Side-chain changes in a minibinder against a Bacilli peptidylprolyl isomerase

The starting design is a 66-residue minibinder that lays a strand and a helix against its target, a peptidylprolyl isomerase from a Bacilli bacterium. All structures and outcomes here are computed, with effects on binding inferred from models of the complex and none measured.

Target sequence: MKKIYFFTLIMLILTACNSTTISLVELDELPENVEEKMDQNATLQKINSGEKVSYIVYKSRSDVEGTFEKEGTKLIVKLNESGEGDEEKAHFFRLTKSKDADVEYMEVQINGEPVPFDVIVISGE

Starting binder sequence: NITVRKQGKGYVIRVPDEAYGNKVIIFIPKPEKIDEVEKQVLEEKDLFSEEQLEEILKALEEIKNQ

Modelled complex:
Amino acid sequence: MKKIYFFTLIMLILTACNSTTISLVELDELPENVEEKMDQNATLQKINSGEKVSYIVYKSRSDVEGTFEKEGTKLIVKLNESGEGDEEKAHFFRLTKSKDADVEYMEVQINGEPVPFDVIVISGE
Amino acid sequence: NITVRKQGKGYVIRVPDEAYGNKVIIFIPKPEKIDEVEKQVLEEKDLFSEEQLEEILKALEEIKNQ
């Protein structure tokens, strides 16, 4: 009766919340243990931290906004630059994927163009 | 071709690119994490030649058996 609406609403909410199987979050700084593994000379690098978490470091003179899109089992991380300064800055992102995310491939696009990582760091923690 | 260095309680394996590939750096913070690292290496196996992959897996096994 009235409790059926509540279950239906919960199912809708859970479905929307379950879209968090993948998250991309911009950070002001890397965790210390991740920063220690970072290559200081790479422009675009991925640092894996266990099975579910990766960090993306991108150096740019621009402001950088990160989003993502999934096409089948392909995860596309989209970095979009805006503005332009004289100072190159490192931009940090934390990517988290649960087992249920069904991601087999990952691609980074910068302003809509695929760009390969310069360095990939694999770490057991 | 690959290099293996002890670092603190762990190890660092450096896999150079051949000319146009990605440089890969593998950190093993302690020997107990080797199975997790091996799994990640196998998930990223397309980054390596068959020879490089064999060398990496051999190095992991040697570290594990210390």
């Amino acid at each position: 009766m009235k409790k059926i609406y509540f279950f239906t609403l919960i199912m809708l909410i859970l479905t929307a919340c379950n879209s968090t199987t993948i998250s991309l979050v911009e950070l002001d700084e890397l965790p210390e243990n991740v920063e220690e593994k970072m290559d200081q000379n790479a422009t675009l690098q991925k640092i894996n931290s266990g099975e579910k978490v990766s960090y993306i470091v991108y150096k740019s003179r621009s402001d950088v906004e990160g989003t993502f899109e999934k096409e089948g089992t392909k995860l596309i991380v989209k970095l979009n630059e805006s503005g332009e300064g004289d100072e190159e800055k490192a931009h940090f992102f934390r990517l988290t994927k649960s087992k249920d995310a069904d991601v087999e491939y990952m691609e980074v696009q910068i302003n809509g163009e695929p760009v390969p990582f310069d360095v990939i760091v694999i770490s057991g923690e | 071709n690959i290099t293996v260095r002890k670092q603190g309680k762990g190890y660092v394996i450096r896999v150079p690119d051949e000319a146009y590939g990605n440089k890969v750096i593998i950190f093993i913070p302690k020997p107990e994490k080797i199975d997790e690292v091996e799994k990640q290496v196998l998930e990223e196996k397309d980054l390596f030649s068959e020879e490089q992959l064999e060398e990496i897996l051999k190095a992991l096994e040697e570290i594990k058996n210390q």

The binder's third strand pairs with the target's C-terminal stretch, its Lys23, Ile25 and Phe27 forming backbone hydrogen bonds along target Asp118, Ile120, Ile122 and Gly124. The binder's first helix lies alongside, with Gln40 against target Gly50 and Ile122, and Leu47 against target Ile120. Salt bridges join binder Lys23, Lys39 and Glu44 to target Asp39, Glu51 and Lys46, respectively. Each step makes its changes in the current lead, initially this design, and is compared with it.

Step 1, N22H + V41Y, is strongly disfavored by the calculation. Binder Asn22 had hydrogen-bonded to the backbone of target Phe117 and rested on Ile120, while binder Val41 only grazed target Ile122. The variant has no reliable pose. Either ring could be too bulky for its site, but there are no new contacts to test that idea.

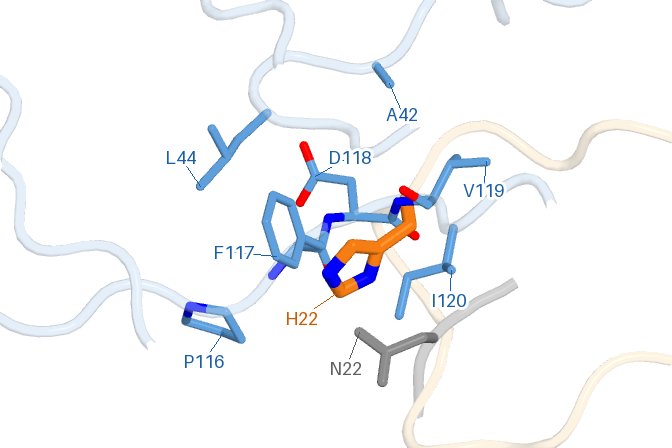
N22H, overlaid on the earlier pose near target Phe117, Asp118 and Ile120, with the old side chain gray, the new one orange and target residues blue. Throughout, dashed lines are the polar contacts of just the one model drawn; a bond that most other predictions lack is treated as absent in the text.

Step 2, K23I + E44G, leaves the modelled interaction about as strong as before. On the binder strand, Ile23 keeps the backbone bonds but gives up the salt bridge to target Asp39. On the helix, Gly44 loses glutamate's contacts with target Lys46, Asn48 and Ile122. Both salt bridges seem dispensable here, perhaps because exposed charges are nearly as well served by water. The starting design remains the lead.

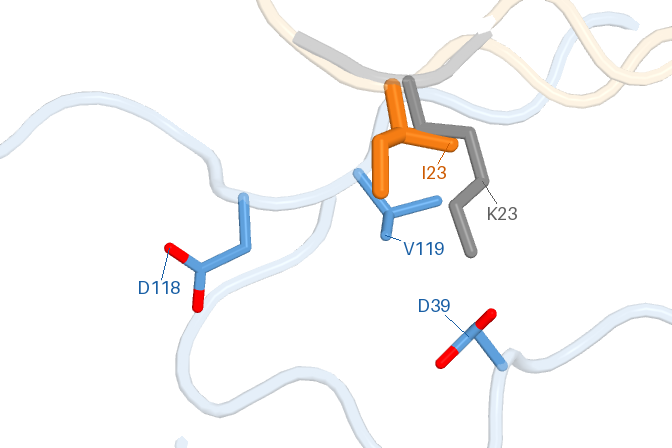
K23I beside target Asp39, Asp118 and Val119.

Step 3, K33R + D46S, is expected to give a much stronger binder. Like the lysine before it, binder Arg33 lies against target Gly124 and Glu125, but it adds a hydrogen bond to the Glu125 backbone. Further along the helix, Ser46 settles against target Tyr105, where aspartate had no lasting contact. Arginine offers more hydrogen-bond donors, and a small neutral serine is easier to bring close to the target than a carboxylate, so either may contribute. Both changes are carried forward.

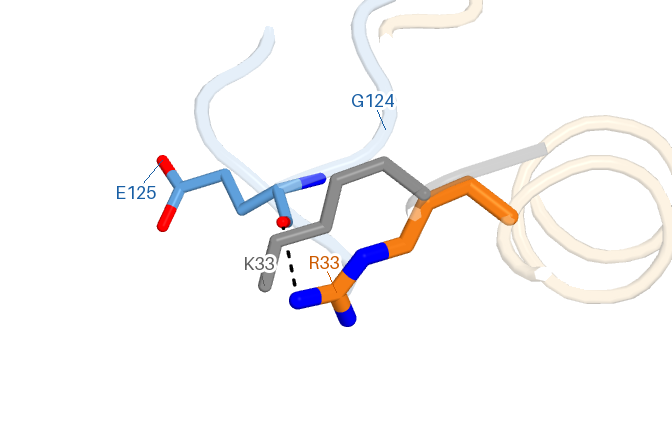
K33R beside target Gly124 and Glu125.

With K23S + Q40S in step 4, the modelled interaction gets much weaker. Binder Ser23 retains the backbone pairing but loses target Asp39 and Val119. In the lead, binder Gln40 hydrogen-bonds to target Asn48 and the backbones of Gly50 and Ser123; serine is too short and merely skims Ile122 and Gly124. Binder Phe27 also loses its bond to target Gly124. Since Lys23 proved replaceable in step 2, the missing glutamine is the likelier cause.

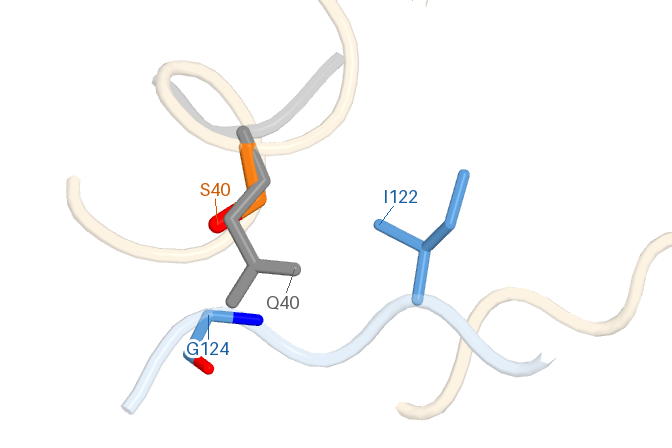
Q40S near target Ile122 and Gly124, with the old binder overlaid on the new pose.

The calculation heavily disfavors step 5, E36F + Q40E. Binder Phe36 replaces a charge that sat uncomfortably near target Glu51 and lies against Gly50, Glu51 and Gly124. Binder Glu40, however, loses all of glutamine's hydrogen bonds. It has nearly the same shape but cannot donate to backbone carbonyls, which may outweigh anything the new ring offers.

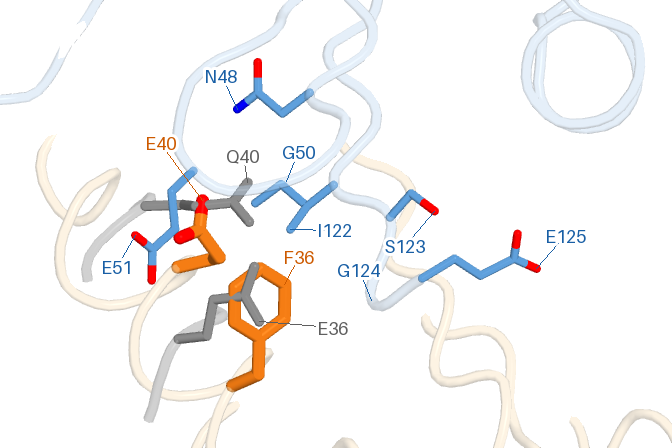
E36F and Q40E among target Asn48, Gly50, Glu51, Ile122, Ser123 and Gly124.

Step 6, S46R + L47Y, is expected to be a weaker binder. Binder Arg46 still touches target Tyr105. Next to it on the helix, Leu47 had nestled among target Lys46, Phe117 and Ile120, whereas tyrosine keeps only Ile120. Binder Gln40 also loses its bond to target Asn48, so the larger side chains may be unsettling the helix's fit.

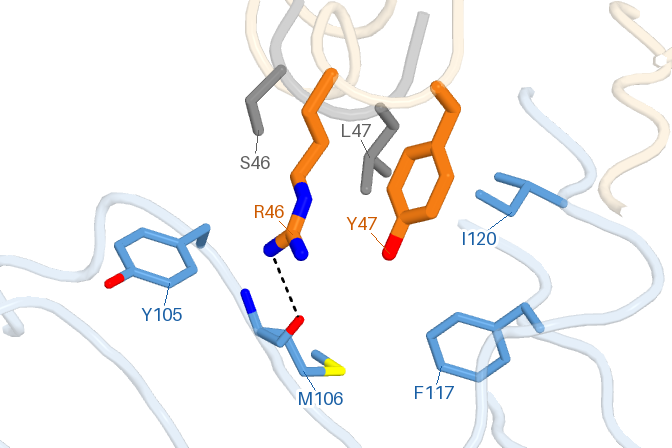
S46R and L47Y near target Tyr105, Met106, Phe117 and Ile120, with the old binder overlaid on the new pose.

Step 7 makes V24I + S46T, and the modelled interaction weakens sharply. Binder residue 24 only brushes target Ile120 either way. Binder Thr46 stays against target Tyr105 and even gains a hydrogen bond to the Glu104 backbone. The contacts do not explain the loss, although threonine's branched side chain is generally less comfortable in a helix.

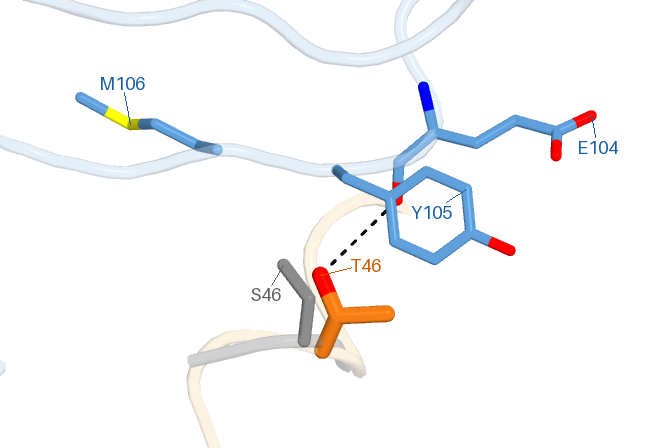
S46T beside target Glu104, Tyr105 and Met106.

The calculation is essentially indifferent to step 8, E36R + E44R. Binder Arg36 removes the like-charge pairing with target Glu51 but makes little contact of its own. Binder Arg44 exchanges the salt bridge to target Lys46 and the hydrogen bond to Asn48 for packing against Asn48 and Ile122. Elsewhere, binder Arg33 gains a salt bridge to target Glu125 while binder Gln40 loses its bond to target Asn48. Gains and losses may cancel, and the lead stays.

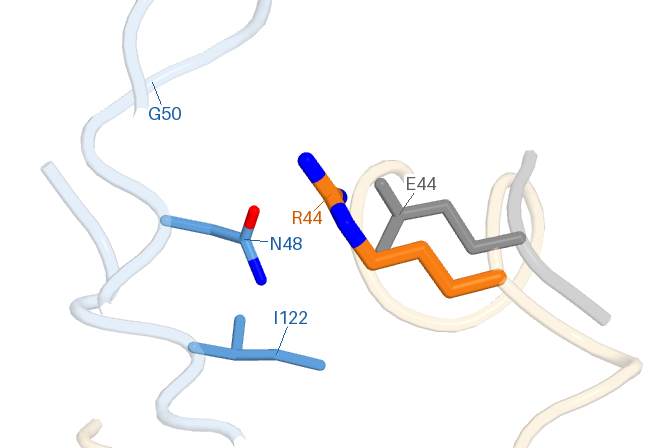
E44R near target Asn48, Gly50 and Ile122, with the old binder overlaid on the new pose.

Step 9, F27Y + E36R, is expected to bind about as well as the current lead. Binder Tyr27 covers target Lys37, Val121 and Ser123 as phenylalanine did, though the backbone bond to Gly124 is lost. Binder Arg36 again has only glancing contact, with target Gly124 and Glu125. The strand site appears to accept either aromatic ring, and neither change is kept.

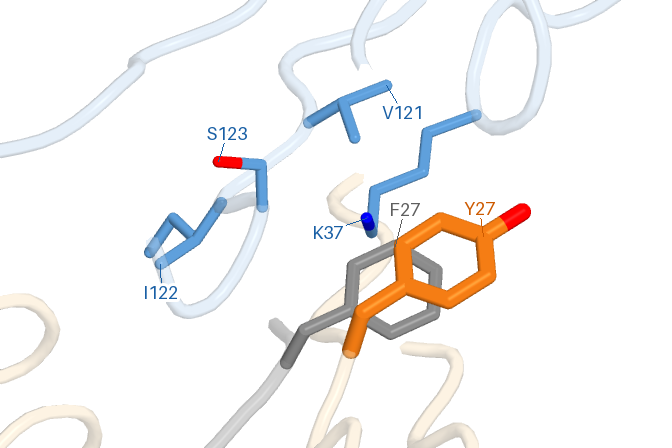
F27Y against target Lys37, Val121, Ile122 and Ser123.

In step 10, N22K + S46V, the modelled interaction becomes far weaker. Binder Lys22 loses asparagine's hydrogen bond to the target Phe117 backbone and hardly reaches the acidic Asp118. Binder Val46 loses touch with target Tyr105. Both the missing amide and another branched residue in the helix are plausible causes.

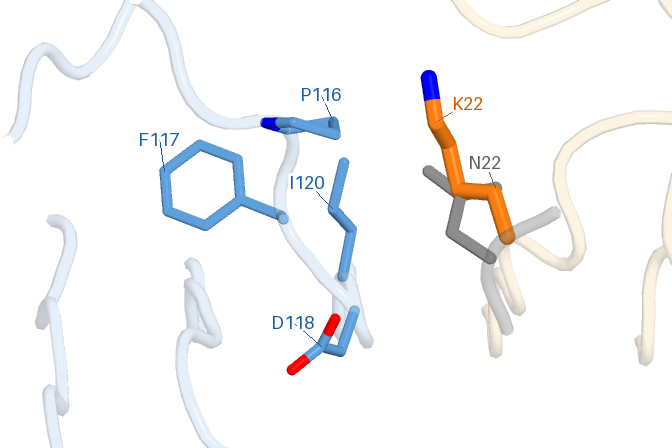
N22K near target Pro116, Phe117, Asp118 and Ile120.

Step 11, E44S + F48Y, is disfavored by a wide margin in the calculation. Binder Ser44 gives up target Lys46 and Asn48. In the loop after the helix, binder Phe48 had rested on target Ile120 and Ile122, but tyrosine retains only faint contact with Ile122. Binder Lys23 also loses its links to target Asp39 and Asp118. Because glycine and arginine were tolerated at position 44, suspicion falls on the hydroxyl added at a hydrophobic patch.

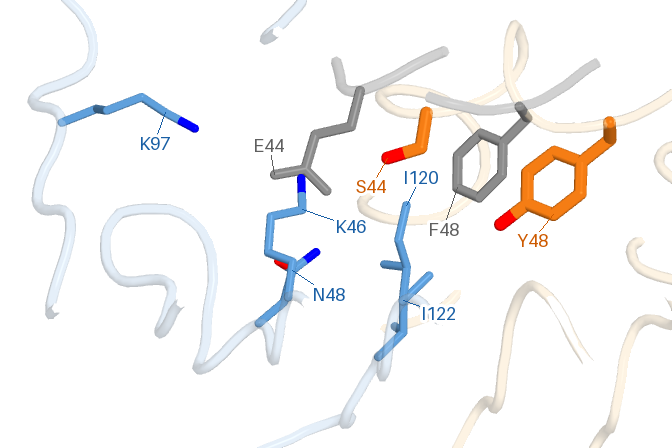
E44S and F48Y near target Lys46, Asn48, Ile120 and Ile122.

A much weaker binder is expected from step 12, I25E + Q40E. Binder Glu25 preserves the strand pairing but brings a negative charge close to target Asp39. Binder Glu40 bonds to the target Gly124 backbone in place of glutamine's links to Asn48, Gly50 and Ser123. Charge repulsion and the loss of that network probably both count against it.

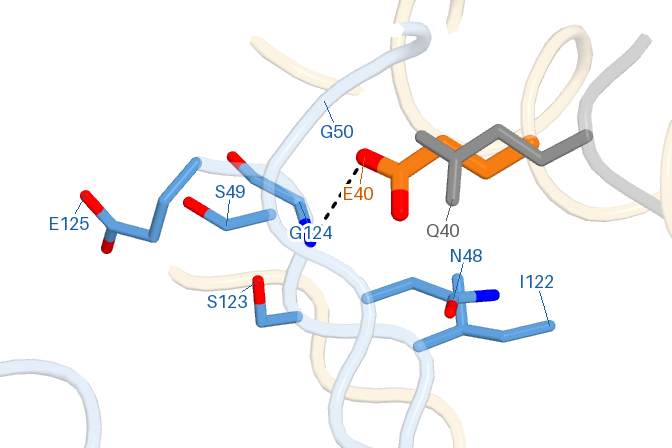
Q40E among target Asn48, Gly50, Ile122, Ser123 and Gly124.

Step 13, F27D + S46D, is disfavored by the calculation. Binder Asp27 gains a salt bridge to target Lys37 and a hydrogen bond to Ser123, but leaves Val121 and sits near the like-charged Glu125. Binder Asp46, a return to the starting residue, loses target Tyr105. The new polar bonds apparently fail to repay the lost packing, though the reversion alone might account for the result.

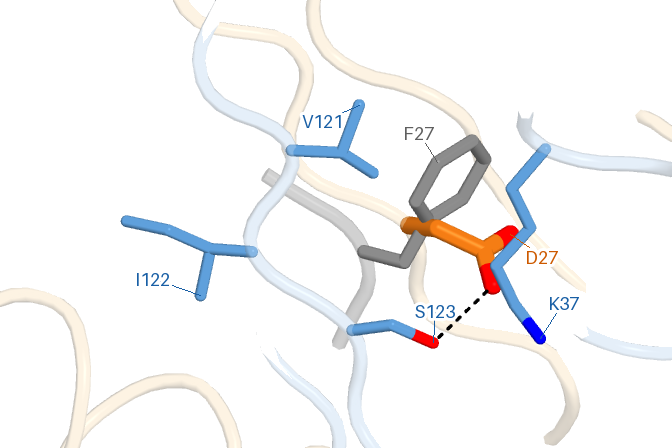
F27D against target Lys37, Val121, Ile122 and Ser123.

Step 14 introduces K23D + E43P, and the modelled interaction gets drastically weaker. No dependable pose emerges, so any explanation rests on general chemistry. Aspartate replaces the binder lysine that paired with target Asp39, inviting repulsion. Binder Glu43 had only grazed target Glu104, but a proline there could break the helix that carries Gln40 and Leu47.

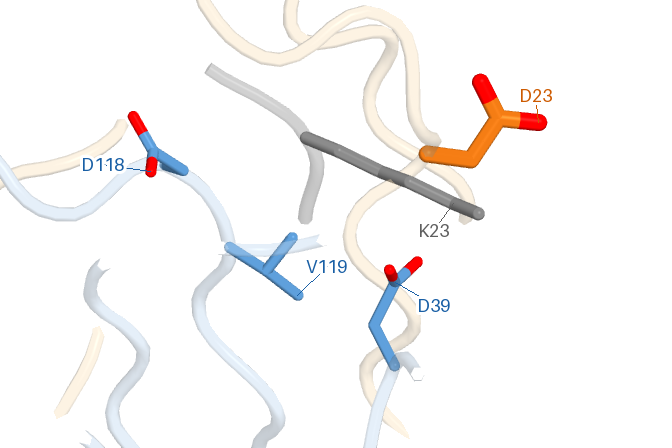
K23D near target Asp39, Asp118 and Val119, with the variant overlaid on the earlier pose.

Step 15, F27L + Q40K, is expected to bind far more weakly. Binder Leu27 keeps phenylalanine's packing partners but loses the backbone bond to target Gly124, as the tolerated tyrosine did. Binder Lys40 holds only the bond to the target Ser123 backbone, and binder Lys23 loses target Asp39 and Asp118. Every replacement of Gln40 has accompanied a large predicted loss, which points to its amide, although none was tried alone.

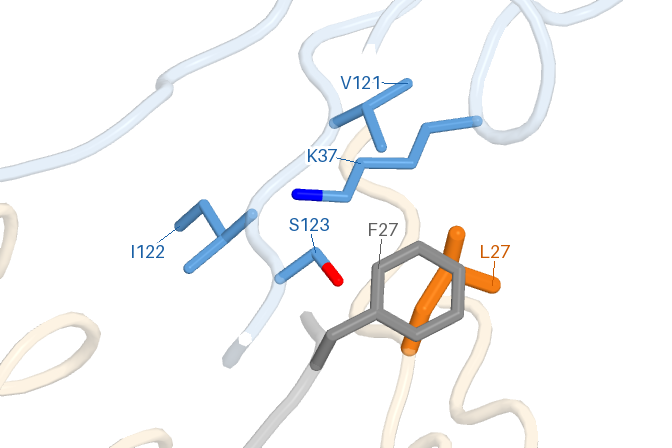
F27L against target Lys37, Val121, Ile122 and Ser123.

Step 16, N22Q + E44D, is favored by the calculation. Binder Gln22 keeps the hydrogen bond to the target Phe117 backbone while its packing shifts from Asp118 to Ile120. Binder Asp44 holds the same salt bridge to target Lys46 and hydrogen bond to Asn48 on a shorter side chain. Each change preserves the functional group and alters its reach, which may improve the fit, but their shares cannot be separated. This becomes the current lead.

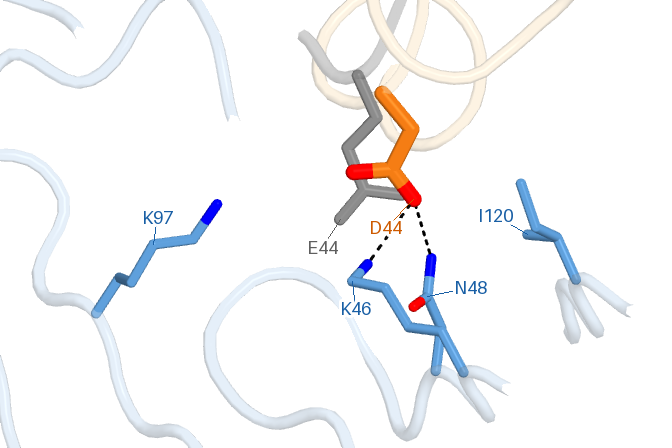
E44D near target Lys46, Asn48 and Ile120.

With V24T + E43D in step 17, the modelled interaction hardly changes. Binder Thr24 brushes target Ile120 as valine did, and binder Asp43 drops a marginal contact with target Glu51. Both positions seem peripheral. Binder Arg33 loses its bond to the target Glu125 backbone, so that bond alone may not be decisive. The lead is unchanged.

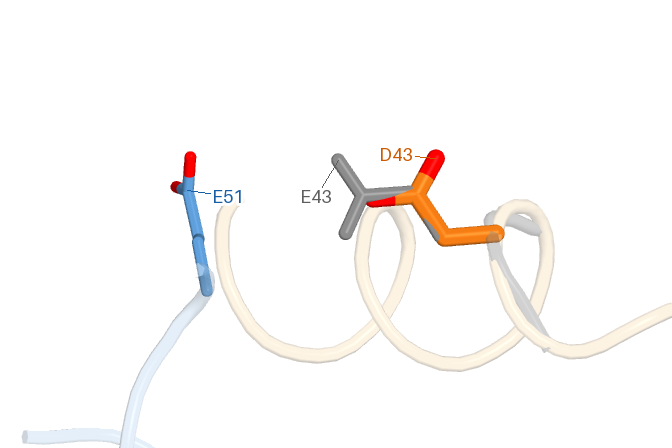
E43D near target Glu51.

Step 18, G21K + R33D, yields a binder that is expected to be weaker. Binder Lys21 remains at the fringe, just reaching target Asp118. Binder Asp33 keeps target Gly124 but loses both the packing and the hydrogen bond with Glu125. A short acidic side chain is probably a poor partner for this acidic end of the target.

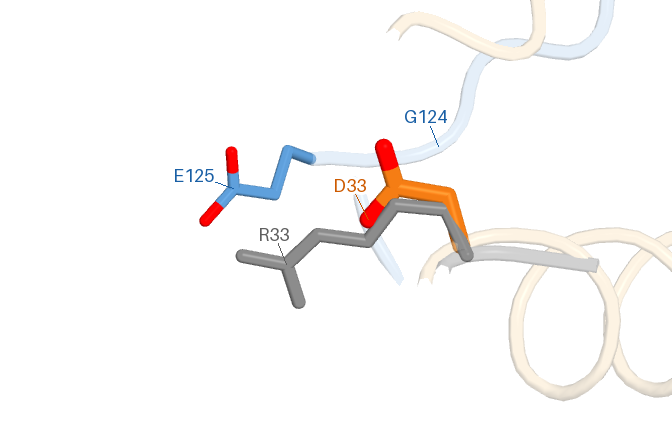
R33D beside target Gly124 and Glu125.

The calculation strongly disfavors step 19, E43A + L47W. Binder Ala43 gives up only a slight contact with target Glu51. Binder Trp47 still meets target Met106, Phe117 and Ile120 but loses Lys46, and neighboring binder Ser46 loses a hydrogen bond to the target Met106 backbone. As with tyrosine, the ring may be too large for a site that leucine fits.

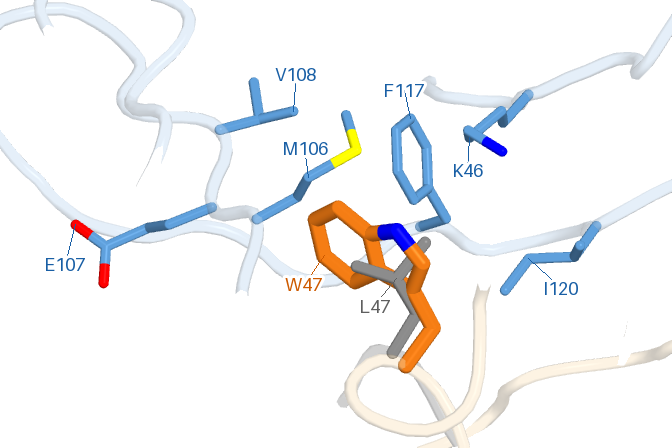
L47W among target Lys46, Met106, Phe117 and Ile120.

The best design overall is the lead from step 16, which carries N22Q + K33R + E44D + D46S. It has a confidently modelled interface and is expected to be a much stronger binder than the starting design.

Final binder sequence: NITVRKQGKGYVIRVPDEAYGQKVIIFIPKPERIDEVEKQVLEDKSLFSEEQLEEILKALEEIKNQ

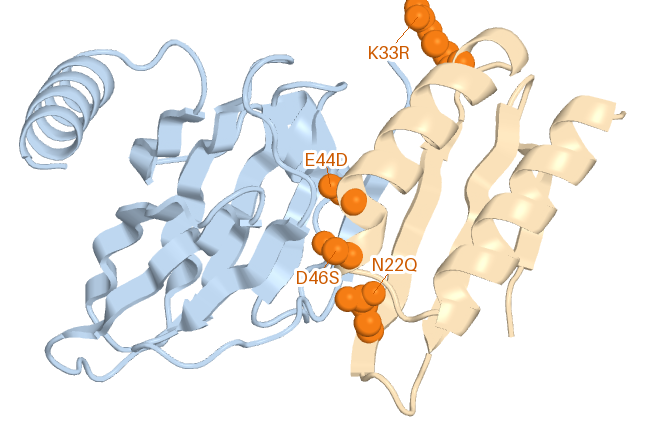
The whole final complex, with the target pale blue, the binder pale orange and the side chains that differ from the start as orange spheres.

Against this target, the predictions favor a binder strand paired along target Asp118 to Gly124, with a helix beside it. Since changes always came in pairs, the preferences at single positions are inferences. The best supported is glutamine at binder position 40, bonding to target Asn48 and the Ser123 backbone. The hydrophobic surface around target Phe117, Ile120 and Ile122 is best met by binder Leu47 and Phe48. On the binder strand, the models prefer an amide at 22, hydrophobic isoleucine at 25 and an aromatic ring at 27. On the helix, they prefer arginine at 33, facing target Glu125, and a small serine at 46, against target Tyr105.

Binder Asp44 suits target Lys46 and Asn48, but that salt bridge and the one from binder Lys23 appear optional, and binder positions 24, 36 and 43 allow some variation. The predictions argue against acidic binder residues at 23, 25, 33 or 40, large rings at 47, tyrosine at 48, branched, bulky or charged residues at 46, and proline within the helix.